Q: What surface does this nanobody cover on its target, a DUF5953 family protein from Archangiaceae?

Target: MTATSRSLSLVAYAPALTRDDGRPLTIVHGMERAFPGLHLGWMISEEGQRIPLQERDAFVSRERKDGGFPLLRNGDDRFRVTVTGWERPAGTSPGGQAQFEVHANLPLNVGGMAAADVLEAVGEGARAFWGHVDPGGRSTP

Starting nanobody: QVQLVESGGGLVQAGGSLRLSCAASGSINPKARMGWYRQAPGKQRELVAAIDHLGYANYADSVKGRFTLSRDNAKNTVYLQMNSLKPEDTAVYYCNVRGDNIYWGQGTQVTVSS

Here is the predicted structure of the unmutated complex.
């Protein structure tokens, strides 16, 4: 059985992530500040499992995968919010320079003002120089 | 629920070619990245090639010029054309989709004999 849900997908493009970059944690904290009650305290493992993070801030600060950071989510399946990022190497990105792509997804039922605040926090935290917001997730055309 | 269906693996002589296919059944995030990883016995899984929703592909250095990744967005399918195969390309190849979730295929064996 497949349930159709409405969601927003943000893709933001920013300068490439460095090893000691603080932006992934800034993004996560910004999202949580923009939407009170949001806690991005879980990751989705390579095997697709939802894993609670005991030391979330330390984990986000330490872990780099594919030039980005792990796929994080909140604990609520009915109100699912995710964020992750990965590197675009030079020559494969819209500007020709190596870039950091941030992908955030949140449900449309979060309310328009809250959705805008969360997406703005992502862009600011990433120091994005451009991005776009589109229907995402399991939306229908 | 998304399932990734891989096909096209097999046994081939060095210098030969194979084409791998991966079709996503079900709805995936339209902005998801799709691609292929491989894992040889005793080695860590490594990225082979990935392609974004705009059609931009990137490749591991070891396969550049020999492998070509393409994407059919209407079918949610990616294809990996593998030419000039070498014994070191022998591995299980896994399809991957990453966006608001992570999905993996079950893997398809590619064996390149010398």
């Amino acid at each position: 059985m497949t349930a159709t849900s409405r969601s927003l997908s943000l893709v933001a493009y920013a300068p490439a992530l460095t090893r000691d970059d603080g932006r992934p944690l800034t993004i996560v904290h910004g999202m949580e500040r923009a939407f009170p009650g949001l806690h991005l305290g879980w990751m989705i493992s390579e095997e697709g499992q939802r894993i609670p993070l005991q030391e979330r801030d330390a984990f986000v600060s330490r872990e780099r995968k594919d030039g980005g950071f792990p796929l994080l989510r909140n604990g609520d399946d009915r109100f699912r919010v995710t964020v992750t990022g990965w590197e675009r190497p030079a020559g494969t990105s819209p500007g020709g320079q190596a870039q950091f792509e941030v992908h955030a997804n949140l449900p449309l039922n979060v309310g328009g003002m809250a959705a805008a605040d969360v997406l703005e926090a992502v862009g600011e935290g990433a120091r994005a120089f451009w991005g776009h917001v589109d229907p995402g997730g399991r939306s229908t055309p | 629920q998304v399932q990734l269906v891989e096909s096209g693996g097999g046994l081939v002589q060095a210098g030969g070619s194979l084409r791998l296919s991966c079709a996503a059944s079900g709805s995936i995030n339209p902005k998801a990245r799709m691609g292929w990883y491989r894992q040889a016995p005793g080695k860590q899984r490594e990225l082979v090639a990935a392609i974004d929703h705009l059609g931009y592909a990137n490749y591991a250095d070891s396969v550049k010029g020999r492998f070509t990744l393409s994407r059919d967005n209407a079918k949610n399918t990616v294809y990996l054309q593998m030419n000039s195969l070498k014994p070191e390309d022998t591995a299980v190849y896994y399809c991957n989709v990453r966006g608001d979730n992570i999905y993996w295929g079950q893997g398809t064996q590619v064996t390149v004999s010398s």

A: It covers a face of strands and adjoining loops. In sequential numbering, CDR1 meets target V11, D66 and D134, CDR2 lies by R88 and T92, and CDR3 reaches I44, R80 and W86. Every structure and outcome here is a model's prediction, with nothing measured.

Q: How does the Y103P candidate compare in affinity with the incumbent, our best design so far?

A: It is predicted to fall far short. Binder Y103 in CDR3 has no stable target contact, yet the variant has no reliable pose. Proline may distort the backbone supporting the loop.

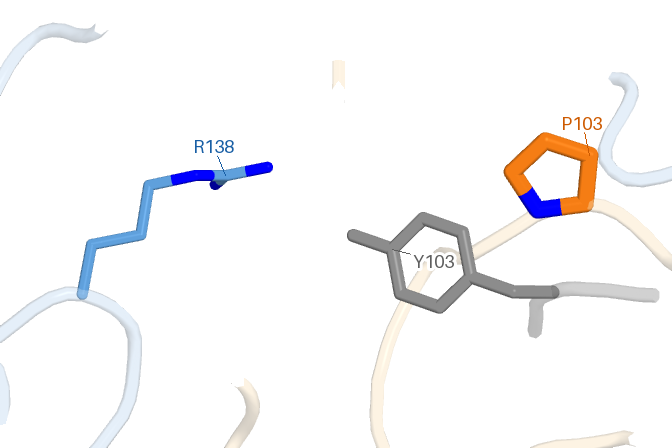
Y103P overlaid on the incumbent's pose near target R138, with the old side chain gray, the new orange and target residues blue. These views use one predicted model apiece and draw its polar contacts as dashes; the discussion ignores those that don't recur across predictions.

Q: If we introduce R33K, should we expect improvement?

A: No, expect no meaningful difference, so R33 stays. In CDR1, lysine still rests against target W86 but loses the salt bridge to D66. Binder R98 trades its F69, T84 and W86 contacts for a bridge to target E46, which may compensate.

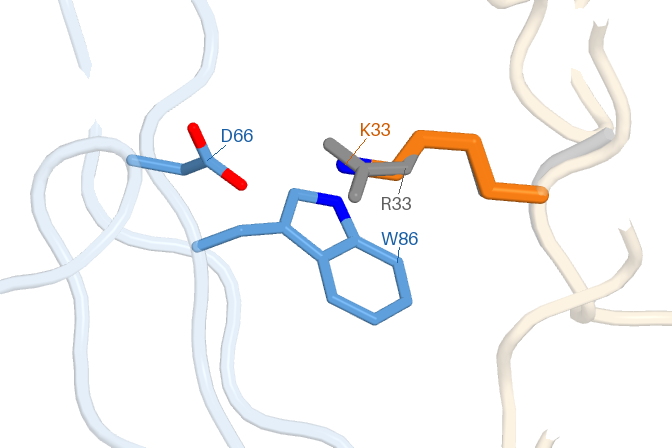
R33K beside target D66 and W86.

Q: What does N101K do to target engagement?

A: Predicted engagement is far weaker. Binder N101 in CDR3 only grazes target I44, L71 and R80, but lysine leaves the placement uncertain, perhaps because R80 repels it.

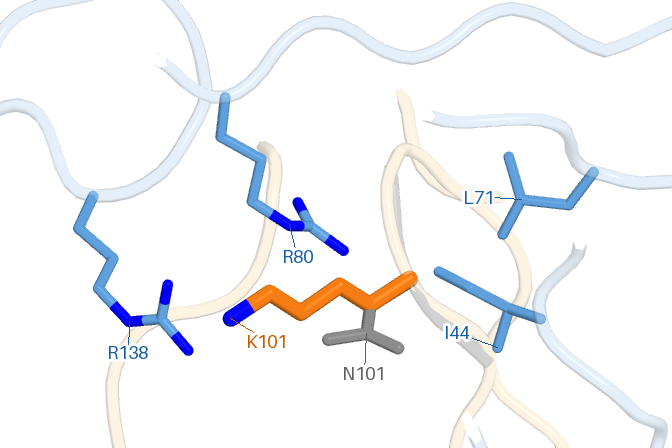
N101K overlaid near target I44, L71 and R80.

Q: Would Y56R strengthen the grip?

A: No, the modelled grip weakens greatly. The CDR2 tyrosine lies against target T92, while arginine yields no dependable pose. A positive charge may be unwelcome near target R88.

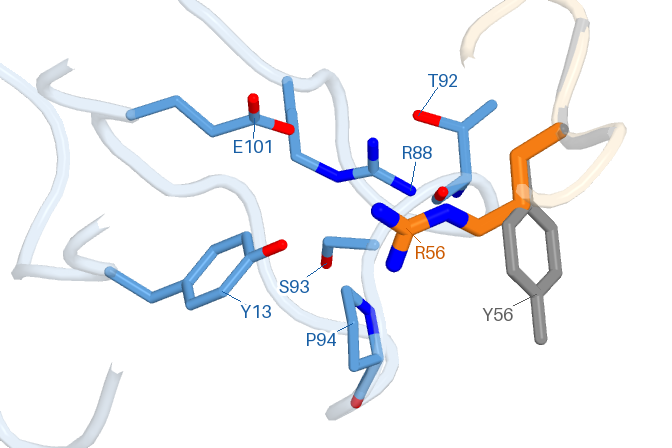
Y56R overlaid near target R88, T92 and S93.

Q: Do R98N, D100T and N101D together strengthen binding?

A: No, predicted binding gets far weaker, with no settled pose. Binder R98 normally pairs with target D66, hydrogen-bonds to T84 and the F69 backbone, and leans on W86. Binder D100 pairs with target R80. Losing both charged side chains could matter, but these CDR3 changes cannot be judged separately.

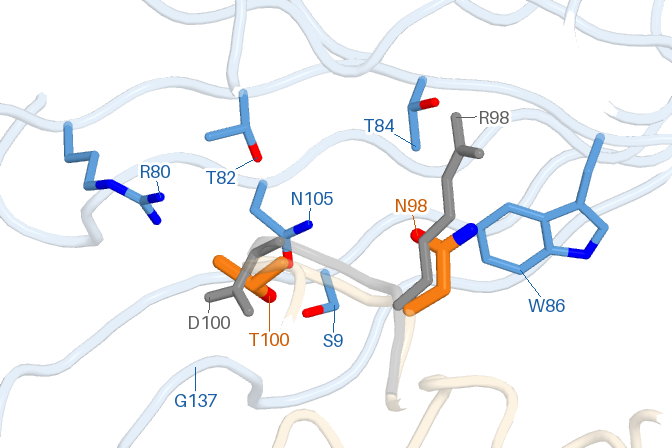
R98N and D100T overlaid near target R80, T84 and W86.

Q: Is combining D52Y, D100Y and N101T expected to enhance or reduce affinity?

A: It is expected to reduce it sharply, and no clear pose emerges. Binder D52 in CDR2 and D100 in CDR3 form salt bridges with target R88 and R80, respectively. Tyrosine cannot do that, though no single change can be blamed.

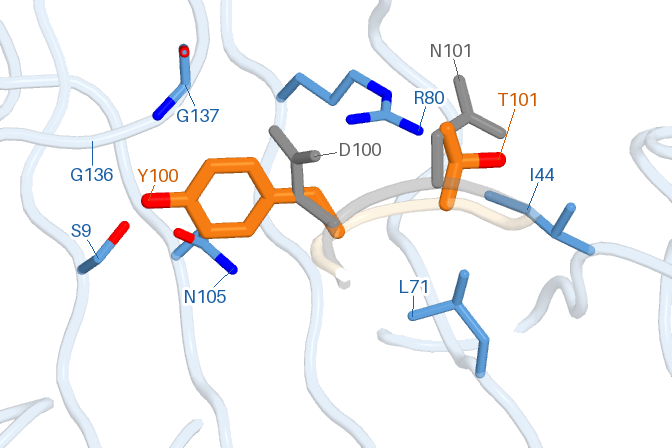
D100Y and N101T overlaid near target L71, R80 and N105.

Q: How does K31L compare with the incumbent?

A: It outperforms it in the prediction and takes its place. In CDR1, lysine touches target V11 and H132 and forms a salt bridge with D134. Leucine gives up the bridge, still touches those residues, and adds target S9 and L10. This patch seems to reward nonpolar packing over charge pairing. Binder R98 also swaps its hydrogen bonds for a bridge to target E46.

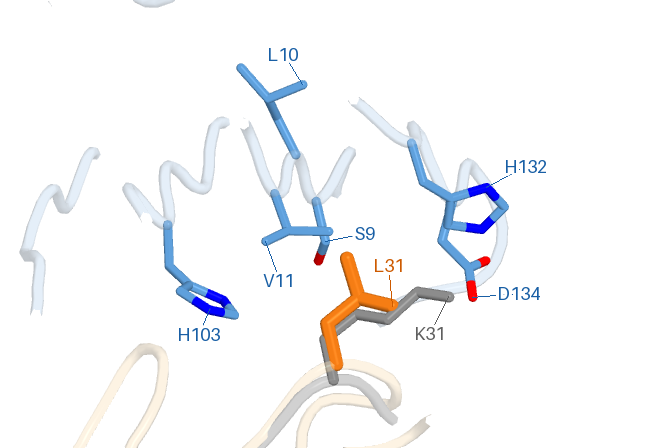
K31L among target S9, L10, V11, H132 and D134.

Q: Should we expect H53F to improve the binder?

A: Yes, improvement is expected, and it carries forward. The CDR2 histidine only brushes target V11 and Y13, whereas phenylalanine settles against V11 and H132. Its nonpolar ring plausibly extends the packing around binder L31.

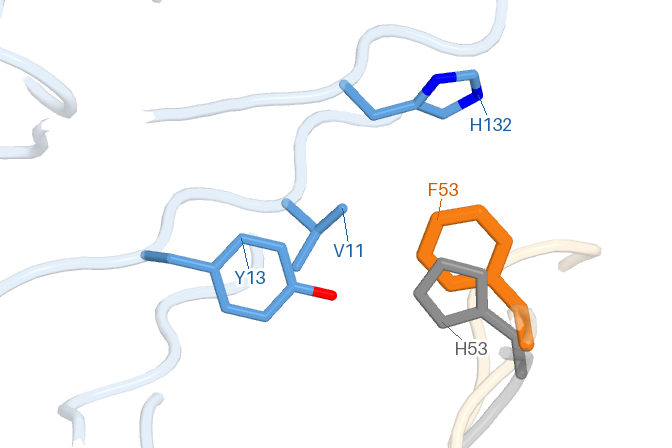
H53F beside target V11, Y13 and H132.

Q: What is the consequence of D52G for engagement?

A: Much weaker engagement is predicted. Aspartate pairs with target R88, despite the like charge of target E101 nearby, while glycine makes no lasting contact. Binder F53 also loses target V11, and binder R98 loses target W86. A side chain here may help seat CDR2.

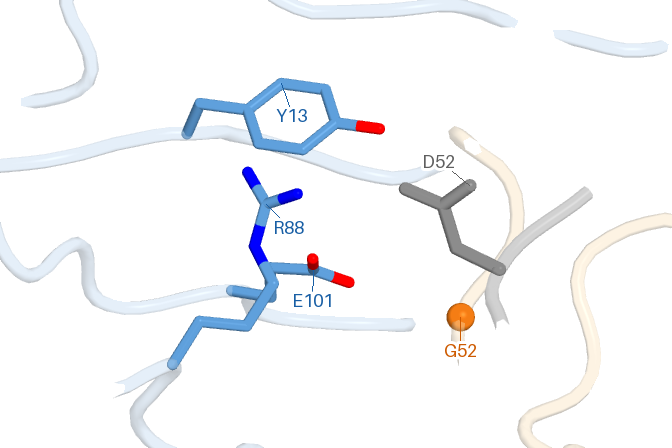
D52G near target Y13, R88 and E101.

Q: Would M34W, D52Y and A57S strengthen the grip?

A: Yes, modelled binding strengthens, and all three join the incumbent. Binder Y52 replaces the salt bridge with packing against target W86 and R88, and removes a negative charge near target E101. Position 34 in CDR1 still has no stable contact, and 57 in CDR2 still skims target T92. Tyrosine is thus a plausible contributor, but its effect is not isolated.

Elsewhere, binder R98 regains its hydrogen bonds and drops its bridge to target E46. Binder D100 loses its bridge to target R80, and binder F53 loses target V11.

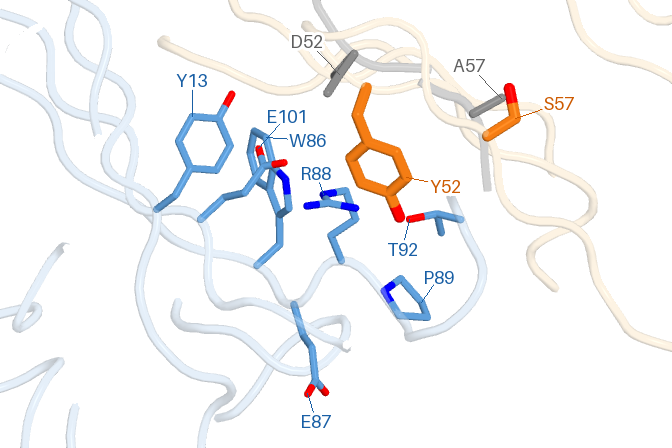
D52Y and A57S near target W86, R88, T92 and E101.

Q: Do Y52K, S57N and R98G strengthen binding?

A: No, computed binding gets far weaker, with no trustworthy placement. The candidate removes the CDR2 ring and the CDR3 arginine that both lie against target W86, and puts lysine near target R88. Any of these could contribute.

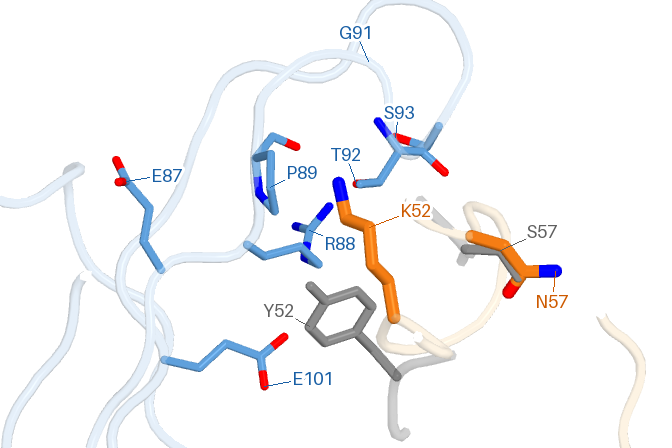
Y52K and S57N overlaid near target R88, T92 and E101.

Q: Is R98G alone expected to enhance or reduce affinity?

A: Expect a large reduction, again without a clear pose. Glycine has no side chain to reach target F69, T84 or W86, which suggests that the arginine anchors CDR3. Added flexibility may also hurt.

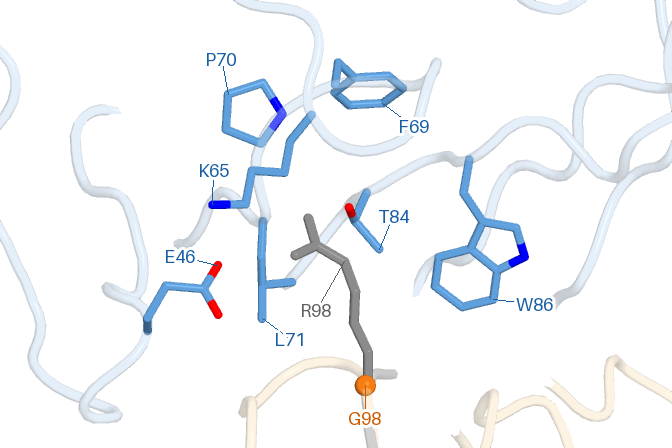
R98G overlaid near target F69, T84 and W86.

Q: How does a candidate with L31V, R98K and D100N compare?

A: Its predicted affinity falls short of the incumbent's. The shorter valine loses target S9, L10 and H132 while gaining H103. Lysine pairs with target D66 and touches T84 and W86, but lacks arginine's hydrogen bonds. Asparagine preserves the contacts with target R80 and N105. The first two changes look likelier causes, though neither is isolated.

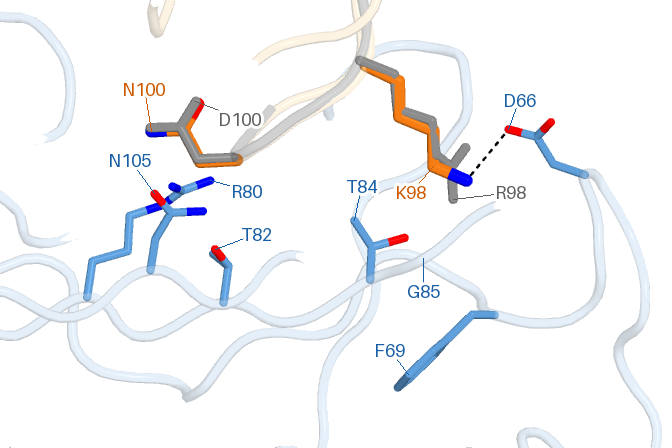
R98K and D100N near target D66, R80, T84 and N105.

Q: If we introduce R33Y, R98I and N101Y, should we expect improvement?

A: No, expect a steep decline, with the pose unresolved. The arginines that bond to target D66, F69 and T84 are gone, and a bulky ring arrives near target I44 and L71. Lost bonds and crowding are both possible reasons.

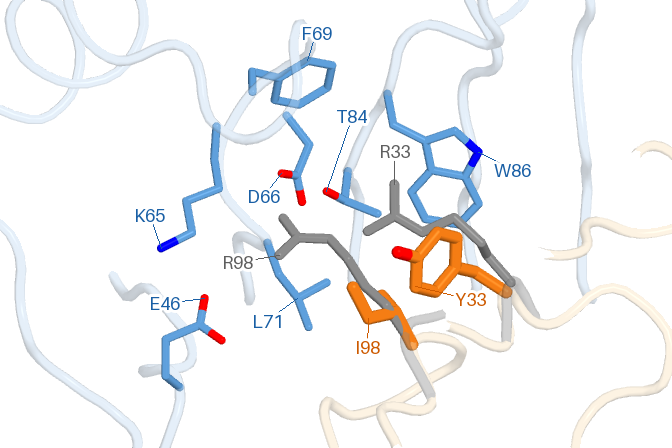
R98I and R33Y overlaid near target D66, T84 and W86.

Q: What do P30S, Y52K and Y56I do to engagement?

A: The prediction is far weaker engagement and no reliable arrangement. Binder P30 in CDR1 only grazes target D134, but the two CDR2 tyrosines together cover target W86, R88, T92 and S93. Losing those rings may be costly, as may losing proline's rigidity.

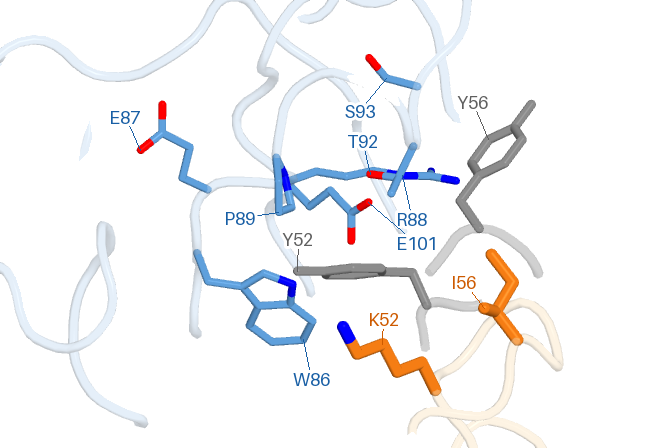
Y52K and Y56I near target W86, R88, T92 and S93.

Q: Would D100F strengthen the grip?

A: No, the predicted grip is far weaker, and the placement becomes doubtful. Binder D100 makes a backbone hydrogen bond to target R80 and sits against N105. A large nonpolar ring may not fit this polar spot.

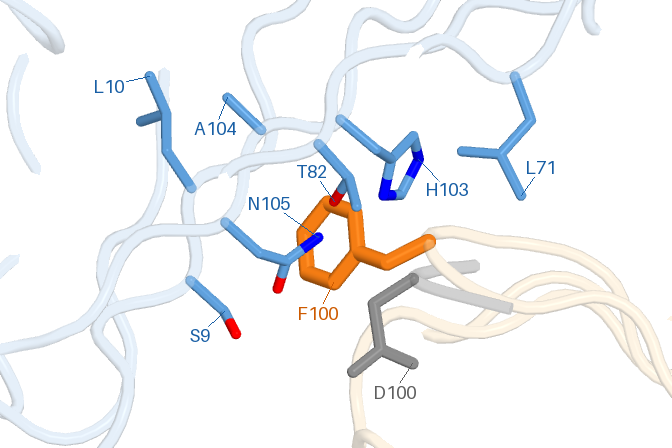
D100F overlaid near target T82, H103 and N105.

Q: Does S57T strengthen binding?

A: No, predicted binding stays about the same, so S57 remains. Either CDR2 residue just skims target T92, leaving the extra methyl little to do. Binder I102 loses contact with target E46 at no evident cost.

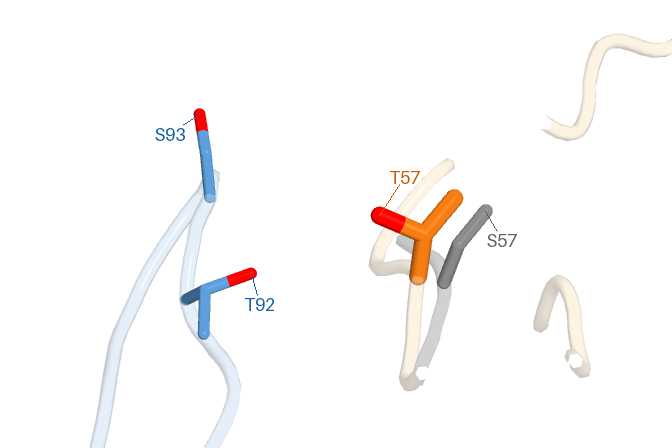
S57T beside target T92 and S93.

Q: Which design comes out best overall?

A: The one carrying K31L, M34W, D52Y, H53F and A57S. It is predicted to bind far better than the start, with a confidently modelled interface.

Final nanobody: QVQLVESGGGLVQAGGSLRLSCAASGSINPLARWGWYRQAPGKQRELVAAIYFLGYSNYADSVKGRFTLSRDNAKNTVYLQMNSLKPEDTAVYYCNVRGDNIYWGQGTQVTVSS

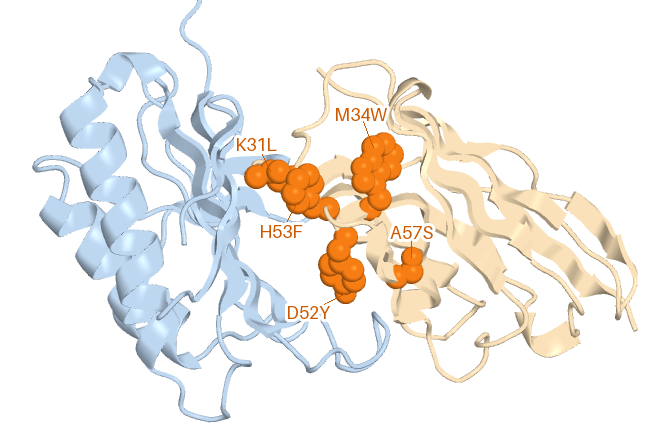
The final complex, with the target pale blue, the binder pale orange and side chains that differ from the start as orange spheres.

Q: What does this target want from a binder?

A: The predictions favor nonpolar packing around target V11 and H132, supplied by binder L31 and F53. They favor tyrosines at binder 52 and 56 along target W86 to S93, although Y52 improves the design only as part of a group with W34 and S57.

They also favor keeping the polar contacts: binder R98 with target F69 and T84, binder N29 with target S9 and N105, and a small polar residue at binder 100 beside target R80. Binder I102 and W104 complete the interface around target I44 and E46. Binder 33 accepts arginine or lysine, and 57 serine or threonine.

In the binder, they disfavor glycine at 52 or 98, arginine at 56, phenylalanine at 100, lysine at 101 and proline at 103.